The binder covers a mixed surface of helices and loops on a PIN domain-containing protein from Xanthomonadales. Aromatic and aliphatic side chains lie there among acidic residues and arginines, and a 63-residue minibinder lays two helices across them. All structures and shifts in binding described here are computed, not measured.

Target sequence: MLDTNVCLDLFVFDDPRCADLRAALREGRVEAVTRDDCRAEWLAVLAYPRLALAPERRAQAAAAFDACVRCLPSTPVDARLPRCADPDDQKFLELAAMAGAQVLLSRDDALLRLARRTQRDGLFAILPPWAWHEIESA

Starting binder: QNINIDLGIKEDNISPYRLILERIVAMLSRMKAAGASKEDYDFVAAIKDNISSQVLKAIKKYR

Co-folded model of the target and the binder:
């Protein structure tokens, strides 16, 4: 599971710290998922006029995301989730729980602060994108 | 290192900060190839993360 900052790191900025994750996604070694509300945020940010991405770069980034991130239908979430201090980020917790994801990858401090609680409750890990390989079985 | 500088990013200056981010990422790649210290690399990376997060927050505020 990828938050919007991580999507920008992977598909717009090509952050060198994410090179291994980008390769794993492209090769299918890691499965990434989204749903309509999270994908809509990503596309709106990508297309935001004042970001001033060239149309070719926007199209390339959108295609790269869709090539390795599968959009799931929304289903009810029965898990009791911690509350994120940023209400705009609650949907990423919901998606990770809904999909049964092993990890939510994020650089957002509000999400990362919840990592101990989500791990303790057996829900998912929350890690920065360069640490994705740390989700080894316990 | 935790860099917590409020840049005051507004709608009209998002594009310049995107260009700065692209330059910083290119700098990270050059630093890695040149064998820069982990301390210096992590400092520049933290600057990139701070700017990138503020750009995203500005976009979400104004969209």
């Amino acid at each position: 599971m990828l938050d919007t900052n991580v999507c920008l790191d992977l598909f717009v900025f090509d952050d060198p710290r994410c090179a291994d994750l980008r390769a794993a996604l492209r090769e299918g070694r890691v499965e990434a998922v989204t749903r309509d509300d999270c994908r809509a945020e990503w596309l709106a940010v990508l297309a935001y006029p004042r970001l001033a991405l060239a149309p070719e770069r926007r199209a390339q980034a959108a295609a790269a995301f869709d090539a390795c991130v599968r959009c799931l239908p929304s289903t009810p979430v029965d898990a009791r989730l911690p509350r994120c201090a940023d209400p705009d980020d609650q949907k990423f917790l919901e998606l990770a729980a809904m999909a049964g994801a092993q990890v939510l990858l994020s650089r957002d401090d509000a999400l990362l602060r919840l990592a101990r609680r989500t791990q303790r409750d057996g829900l998912f890990a929350i890690l920065p994108p360069w640490a994705w390989h740390e989700i080894e079985s316990a | 290192q935790n860099i917590n500088i409020d840049l005051g990013i507004k709608e009209d200056n998002i594009s310049p900060y995107r260009l700065i981010l692209e330059r910083i990422v290119a700098m990270l790649s050059r630093m890695k190839a040149a064998g820069a210290s982990k301390e210096d690399y992590d400092f520049v990376a933290a600057i990139k993360d701070n700017i990138s997060s503020q750009v995203l927050k500005a976009i979400k505020k104004y969209r």

Each mutant changes only the binder and is compared with the template, the best design up to that point.

Compare L28E/S52D/Y62L with the template: which binds the target more tightly?

Prediction: the template, by a wide margin. The mutant cannot be placed reliably. In the template, binder Leu28 rests on target Pro16, Ser52 hydrogen-bonds to target Arg107, and Tyr62 grazes target Tyr48. Adding acids near the target's aspartates may be costly, but no single change can be blamed.

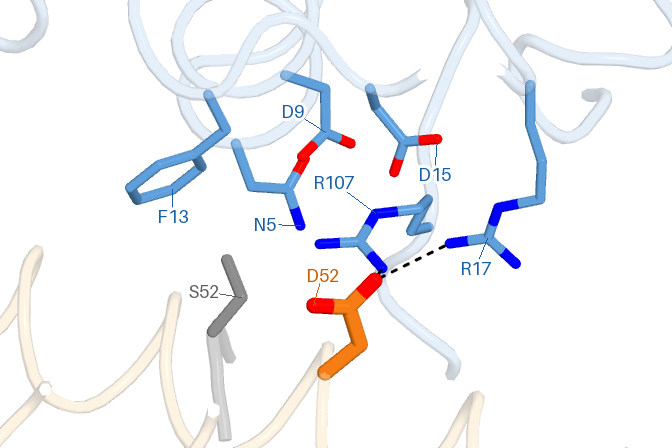
S52D near target Asp9, Asp15 and Arg107, with the old side chain gray, the new one orange and target residues blue. Each close-up shows one of several predicted models, with close polar atoms joined by dashes; some don't hold up in repeat predictions, and the text doesn't count them.

What does D12E/I14Y do to recognition of the target?

Prediction: recognition suffers. Binder Ile14 nestles against target Tyr48, Arg50 and Leu51, whereas Tyr14 only brushes target Ala52. Binder Glu12 makes no lasting contact, and Glu11 loses its hydrogen bond to target Tyr48. The larger ring may fit poorly and displace the first helix.

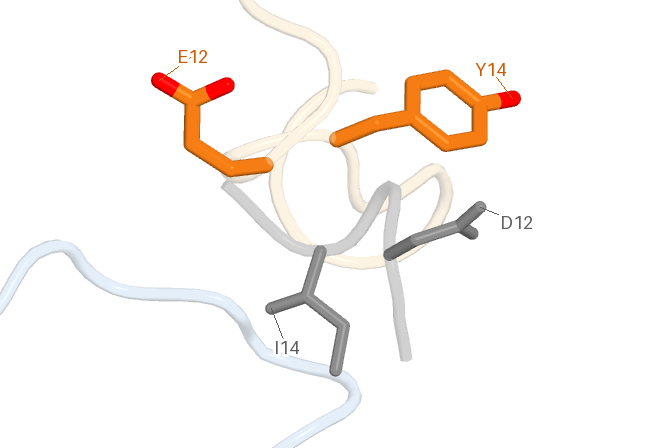
I14Y and D12E, with the old binder laid onto the new pose and no target residue near enough to draw.

Is I14R/I59R/K60R a poorer binder than the template?

Prediction: yes, a poorer binder. Binder Arg60 forms salt bridges with target Glu41, Asp86 and Asp89, but Arg14 leaves the interface and Arg59 gives up target Leu51 while reaching target Ala44. The added charge pairs apparently cannot repay the lost hydrophobic contact.

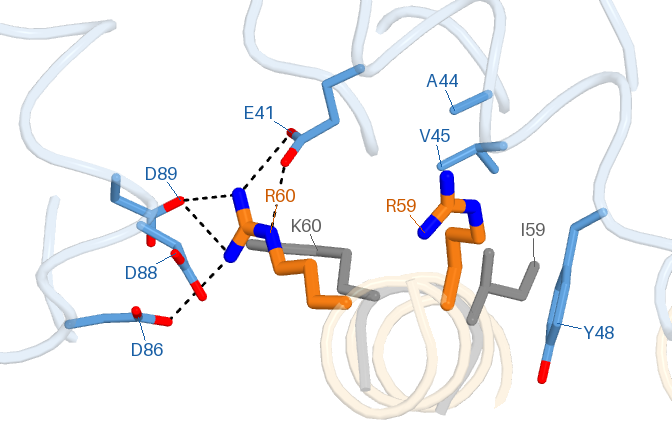
K60R and I59R among target Glu41, Val45, Tyr48, Asp86 and Asp89.

Imagine a binder that differs from the template only by N13Q/L21I/R30A. How would its affinity compare?

Prediction: higher affinity. Binder Ile21 lies against target Phe13, as the leucine did, and positions 13 and 30 stay off the interface. Binder Glu11 now also leans on target Tyr48, but the contacts do little to explain the gain. This mutant becomes the template.

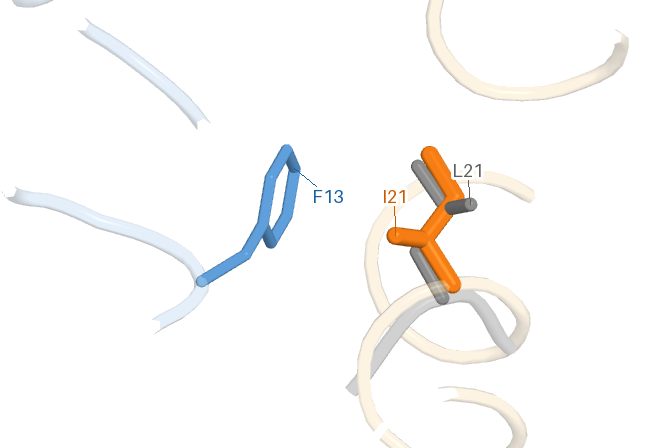
L21I beside target Phe13.

Is binding better after R18F/V55D/I59F, or not?

Prediction: it is much worse, and no dependable complex emerges. The template's Arg18 lies along target Phe13, Leu51 and Leu53 and hydrogen-bonds to the backbone of target Leu51 and Ala52, which a phenylalanine side chain cannot do. Asp55 would also bring charge near target Leu51, and Phe59 would add bulk against target Val45 and Tyr48.

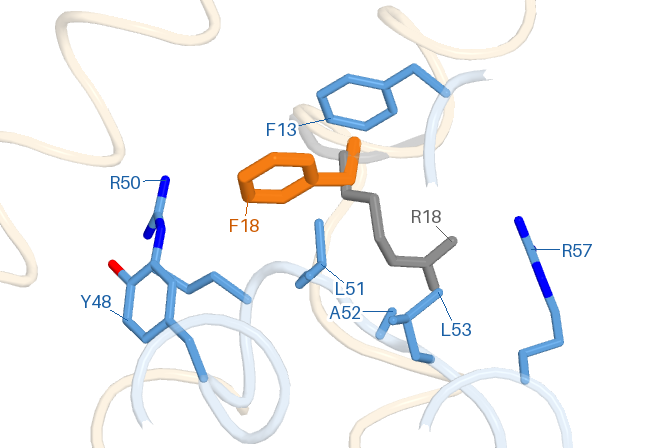
R18F near target Phe13, Leu51, Ala52 and Leu53.

Does I14E/K48N compromise binding?

Prediction: yes, severely. The mutant's position on the target is uncertain. Neutral asparagine cannot replace the salt bridges from binder Lys48 to target Asp9 and Asp15, and glutamate puts a charge where Ile14 meets target Tyr48 and Leu51. Either could account for the drop.

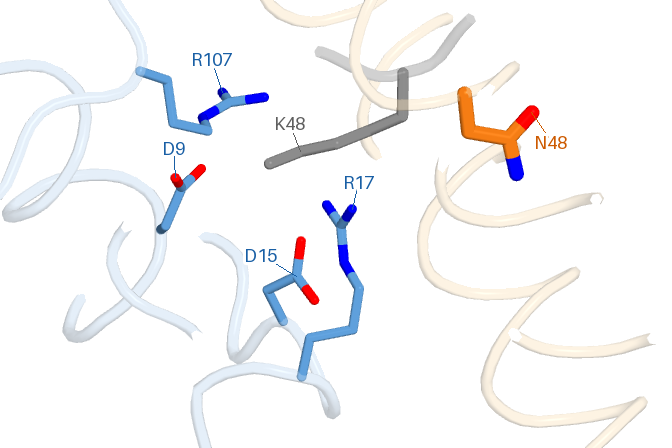
K48N near target Asp9, Asp15, Arg17 and Arg107.

Which holds the target more tightly, N2H/S15G or the template?

Prediction: the mutant does. Binder His2 hydrogen-bonds to target Asp109, where the asparagine had no regular partner. Gly15 keeps the backbone-to-backbone hydrogen bond with target Arg50, which needs no side chain, and binder Val25 regains target Phe13. The histidine is a plausible contributor, though it is not tested alone. Both changes enter the template.

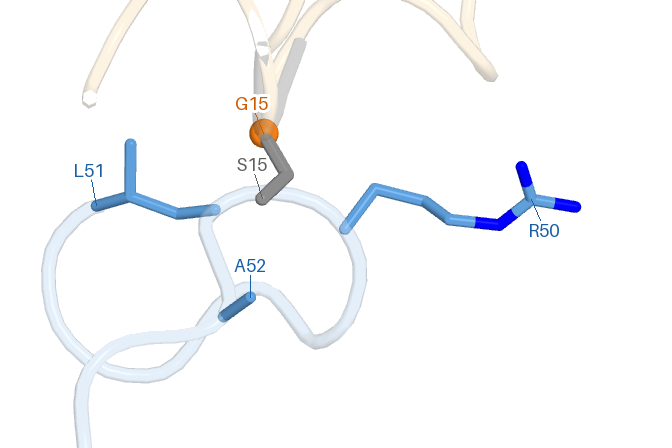
S15G next to target Arg50, Leu51 and Ala52.

How does E11V/E22V/S53L affect recognition?

Prediction: recognition suffers badly. Binder Val11 cannot make the glutamate's hydrogen bond to target Tyr48, and Val22 loses both target Phe13 and the salt bridge to target Arg57. Leu53 touches target Asn5 and Arg107 but drops the serine's hydrogen bond to that arginine. Nonpolar side chains seem poor substitutes for this set of polar partners.

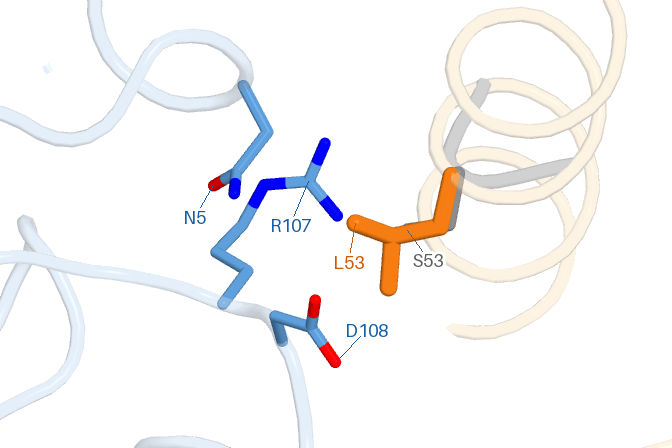
S53L near target Asn5, Arg107 and Asp108.

Is V25I/D49Y/R63F a weaker binder than the template?

Prediction: yes, far weaker, with no trustworthy binding arrangement. The template's Asp49 forms salt bridges with target Arg17 and Arg107, and tyrosine removes that charge. The other changes alter binder Val25, against target Phe13, and Arg63, against target Ala44 and Tyr48, so the cause remains open.

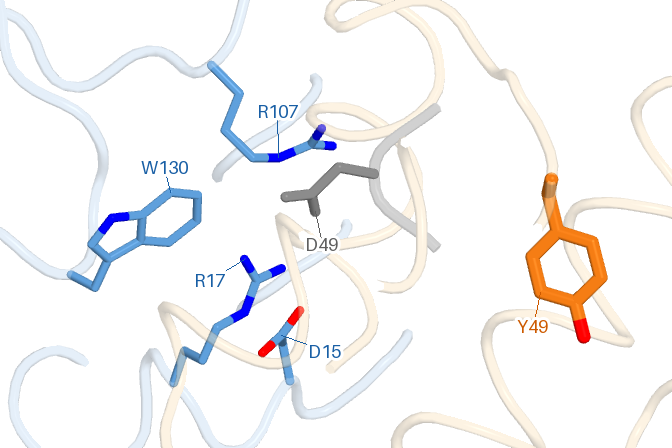
D49Y, with the mutant laid onto the earlier design's pose, near target Arg17, Arg107 and Trp130.

Suppose the binder carries N4D/S29T. How would its affinity compare?

Prediction: roughly unchanged. Binder position 4 stays clear of the target, and Thr29 skims target Pro16 just as the serine does. These peripheral positions appear to tolerate modest changes. The template stays as it is.

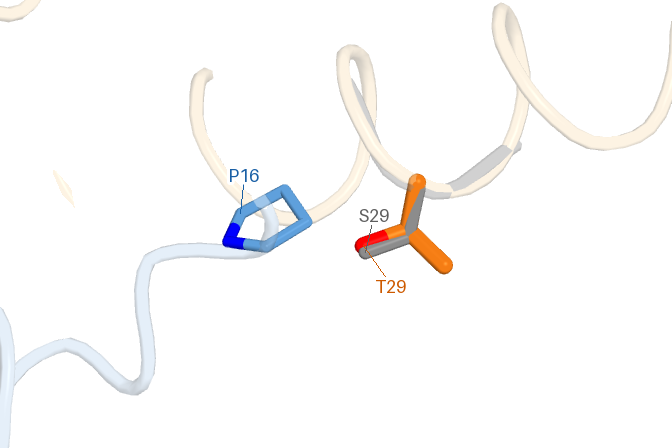
S29T beside target Pro16.

Is binding better after I14A/E22D/D49Y?

Prediction: no, it is much worse. Binder Ala14 reaches only target Leu51, and the shorter Asp22 keeps its salt bridge to target Arg57 but loses target Phe13. Tyr49 leans on target Arg107 without the aspartate's salt bridges. Both mutants carrying this tyrosine fare badly, suggesting that the acid is useful despite nearby target Asp9 and Asp15.

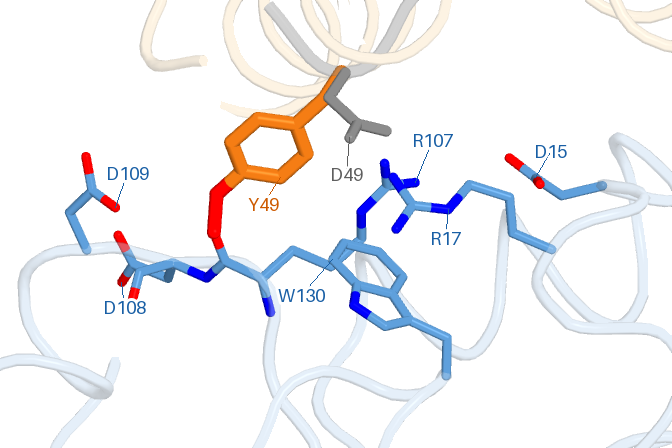
D49Y among target Asp15, Arg17, Arg107 and Trp130.

Does E11F/Y41K/L56F compromise binding?

Prediction: yes, heavily. Binder Phe11 keeps target Arg50 but loses target Tyr48. Tyr41 lies against target Arg17, whereas Lys41 makes no lasting contact, perhaps because like charges repel. Phe56 retains the leucine's contacts with target Thr4, Asn5 and Val45 and adds target Glu41, but binder Lys60 loses that glutamate, possibly crowded out by the ring.

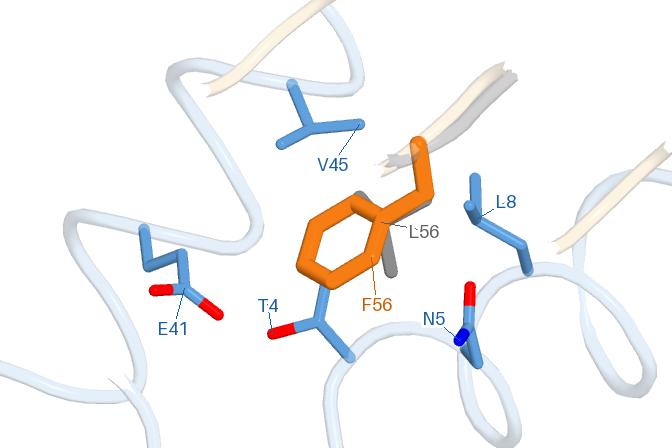
L56F among target Thr4, Asn5, Leu8, Glu41 and Val45.

Compare R18V/K60M with the template: which binds more tightly?

Prediction: the template does. Binder Val18 touches only target Leu51 and lacks the arginine's hydrogen bonds to the target backbone. Met60 still meets target Glu41 but cannot form the lysine's salt bridges with target Glu41, Asp88 and Asp89. Both helices lose polar anchors, which probably explains the decline.

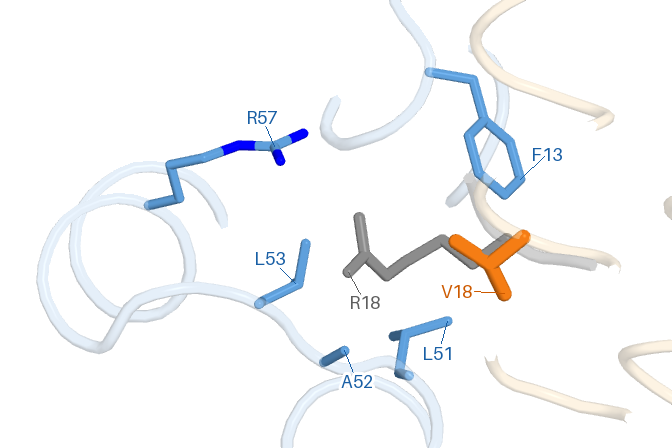
R18V near target Phe13, Leu51, Ala52 and Leu53.

What effect does R18A/I59G have on recognition?

Prediction: recognition suffers greatly. Binder Ala18 hardly reaches target Phe13 and Leu51, while Gly59 abandons target Val45 and Leu51 and only grazes target Tyr48. A new backbone hydrogen bond from binder Tyr62 to target Tyr48 seems small compensation. Glycine may also loosen the second helix.

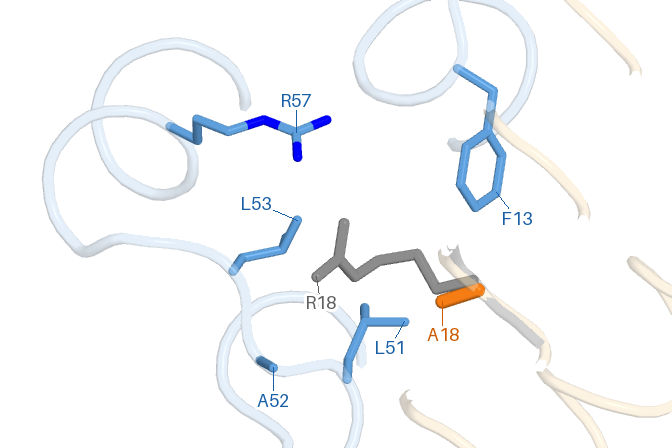
R18A near target Phe13, Leu51, Leu53 and Arg57.

Is R18M/I21M a poorer binder than the template?

Prediction: yes, much poorer. Binder Met21 still meets target Phe13, and Met18 covers target Phe13 and Leu51. However, target Leu53 and the backbone hydrogen bonds are lost, as is the bond from binder Ser53 to target Arg107. Methionine imitates arginine's nonpolar stem but not its hydrogen-bonding tip, which may be what counts.

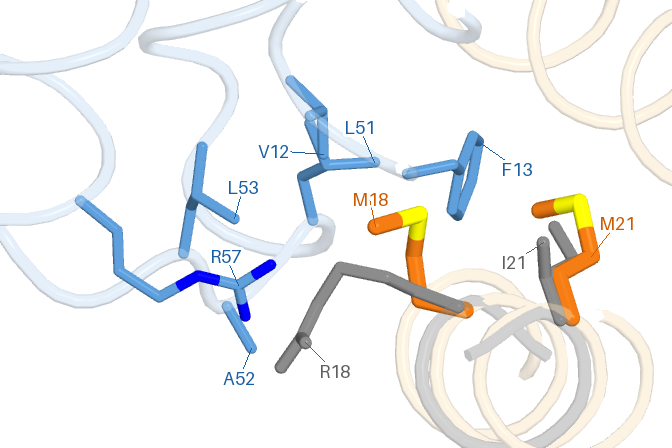
R18M and I21M near target Val12, Phe13, Leu51 and Leu53.

Imagine the template with I14A/R18Y/Y62F. How would its affinity compare?

Prediction: far lower affinity. Binder Tyr18 keeps target Phe13, Leu51 and Leu53 and hydrogen-bonds to target Arg57, but the bonds to the target backbone are gone. Ala14 loses target Tyr48, although Phe62 now rests on it. Every replacement of binder Arg18 accompanies a decline, which points to its importance, though none is tested alone.

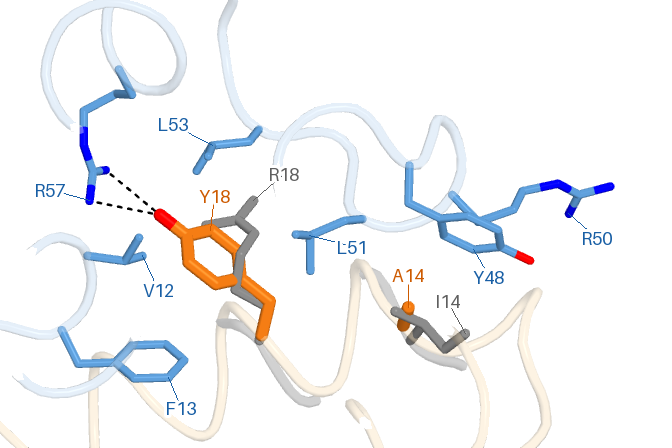
R18Y and I14A near target Phe13, Tyr48, Arg50, Leu51 and Arg57.

The best design overall combines N13Q/L21I/R30A with N2H/S15G. It is predicted to bind far better than the starting binder, with a confidently modelled interface.

Final binder: QHINIDLGIKEDQIGPYRLIIERIVAMLSAMKAAGASKEDYDFVAAIKDNISSQVLKAIKKYR

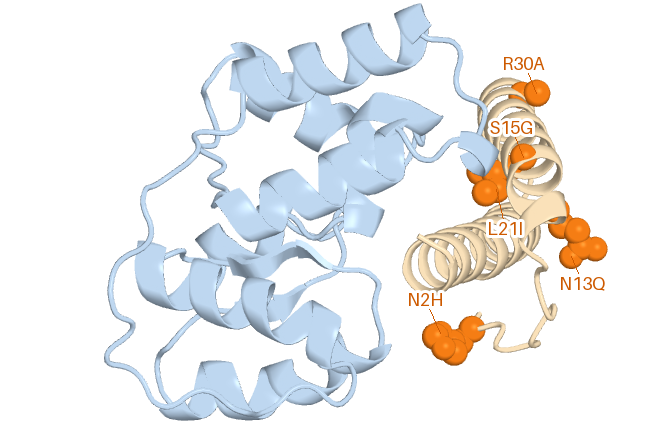
The whole final complex, with the target pale blue, the binder pale orange and side chains that differ from the start as orange spheres.

The predictions favor a binder that covers this target's hydrophobic patches and pairs with the polar groups around them, though grouped changes leave each position's share uncertain. Isoleucines at binder positions 14 and 59 suit target Tyr48 and Leu51, Ile21 and Val25 cover target Phe13, and Leu56 meets target Val45. Binder Arg18 supplies both a long stem and hydrogen bonds to the target backbone, despite nearby target Arg57.

Around these, the predictions favor binder Glu11 for target Tyr48, Glu22 for target Arg57 and Phe13, and Asp49 for target Arg17 and Arg107. Small hydroxyl side chains at binder positions 52 and 53 also serve that last arginine. Binder Lys48 and Lys60 face the target's acidic clusters, and His2 reaches target Asp109. They disfavor replacing Arg18, putting charged, aromatic or very small residues at binder positions 14 and 59, and trading polar partners for hydrophobic bulk.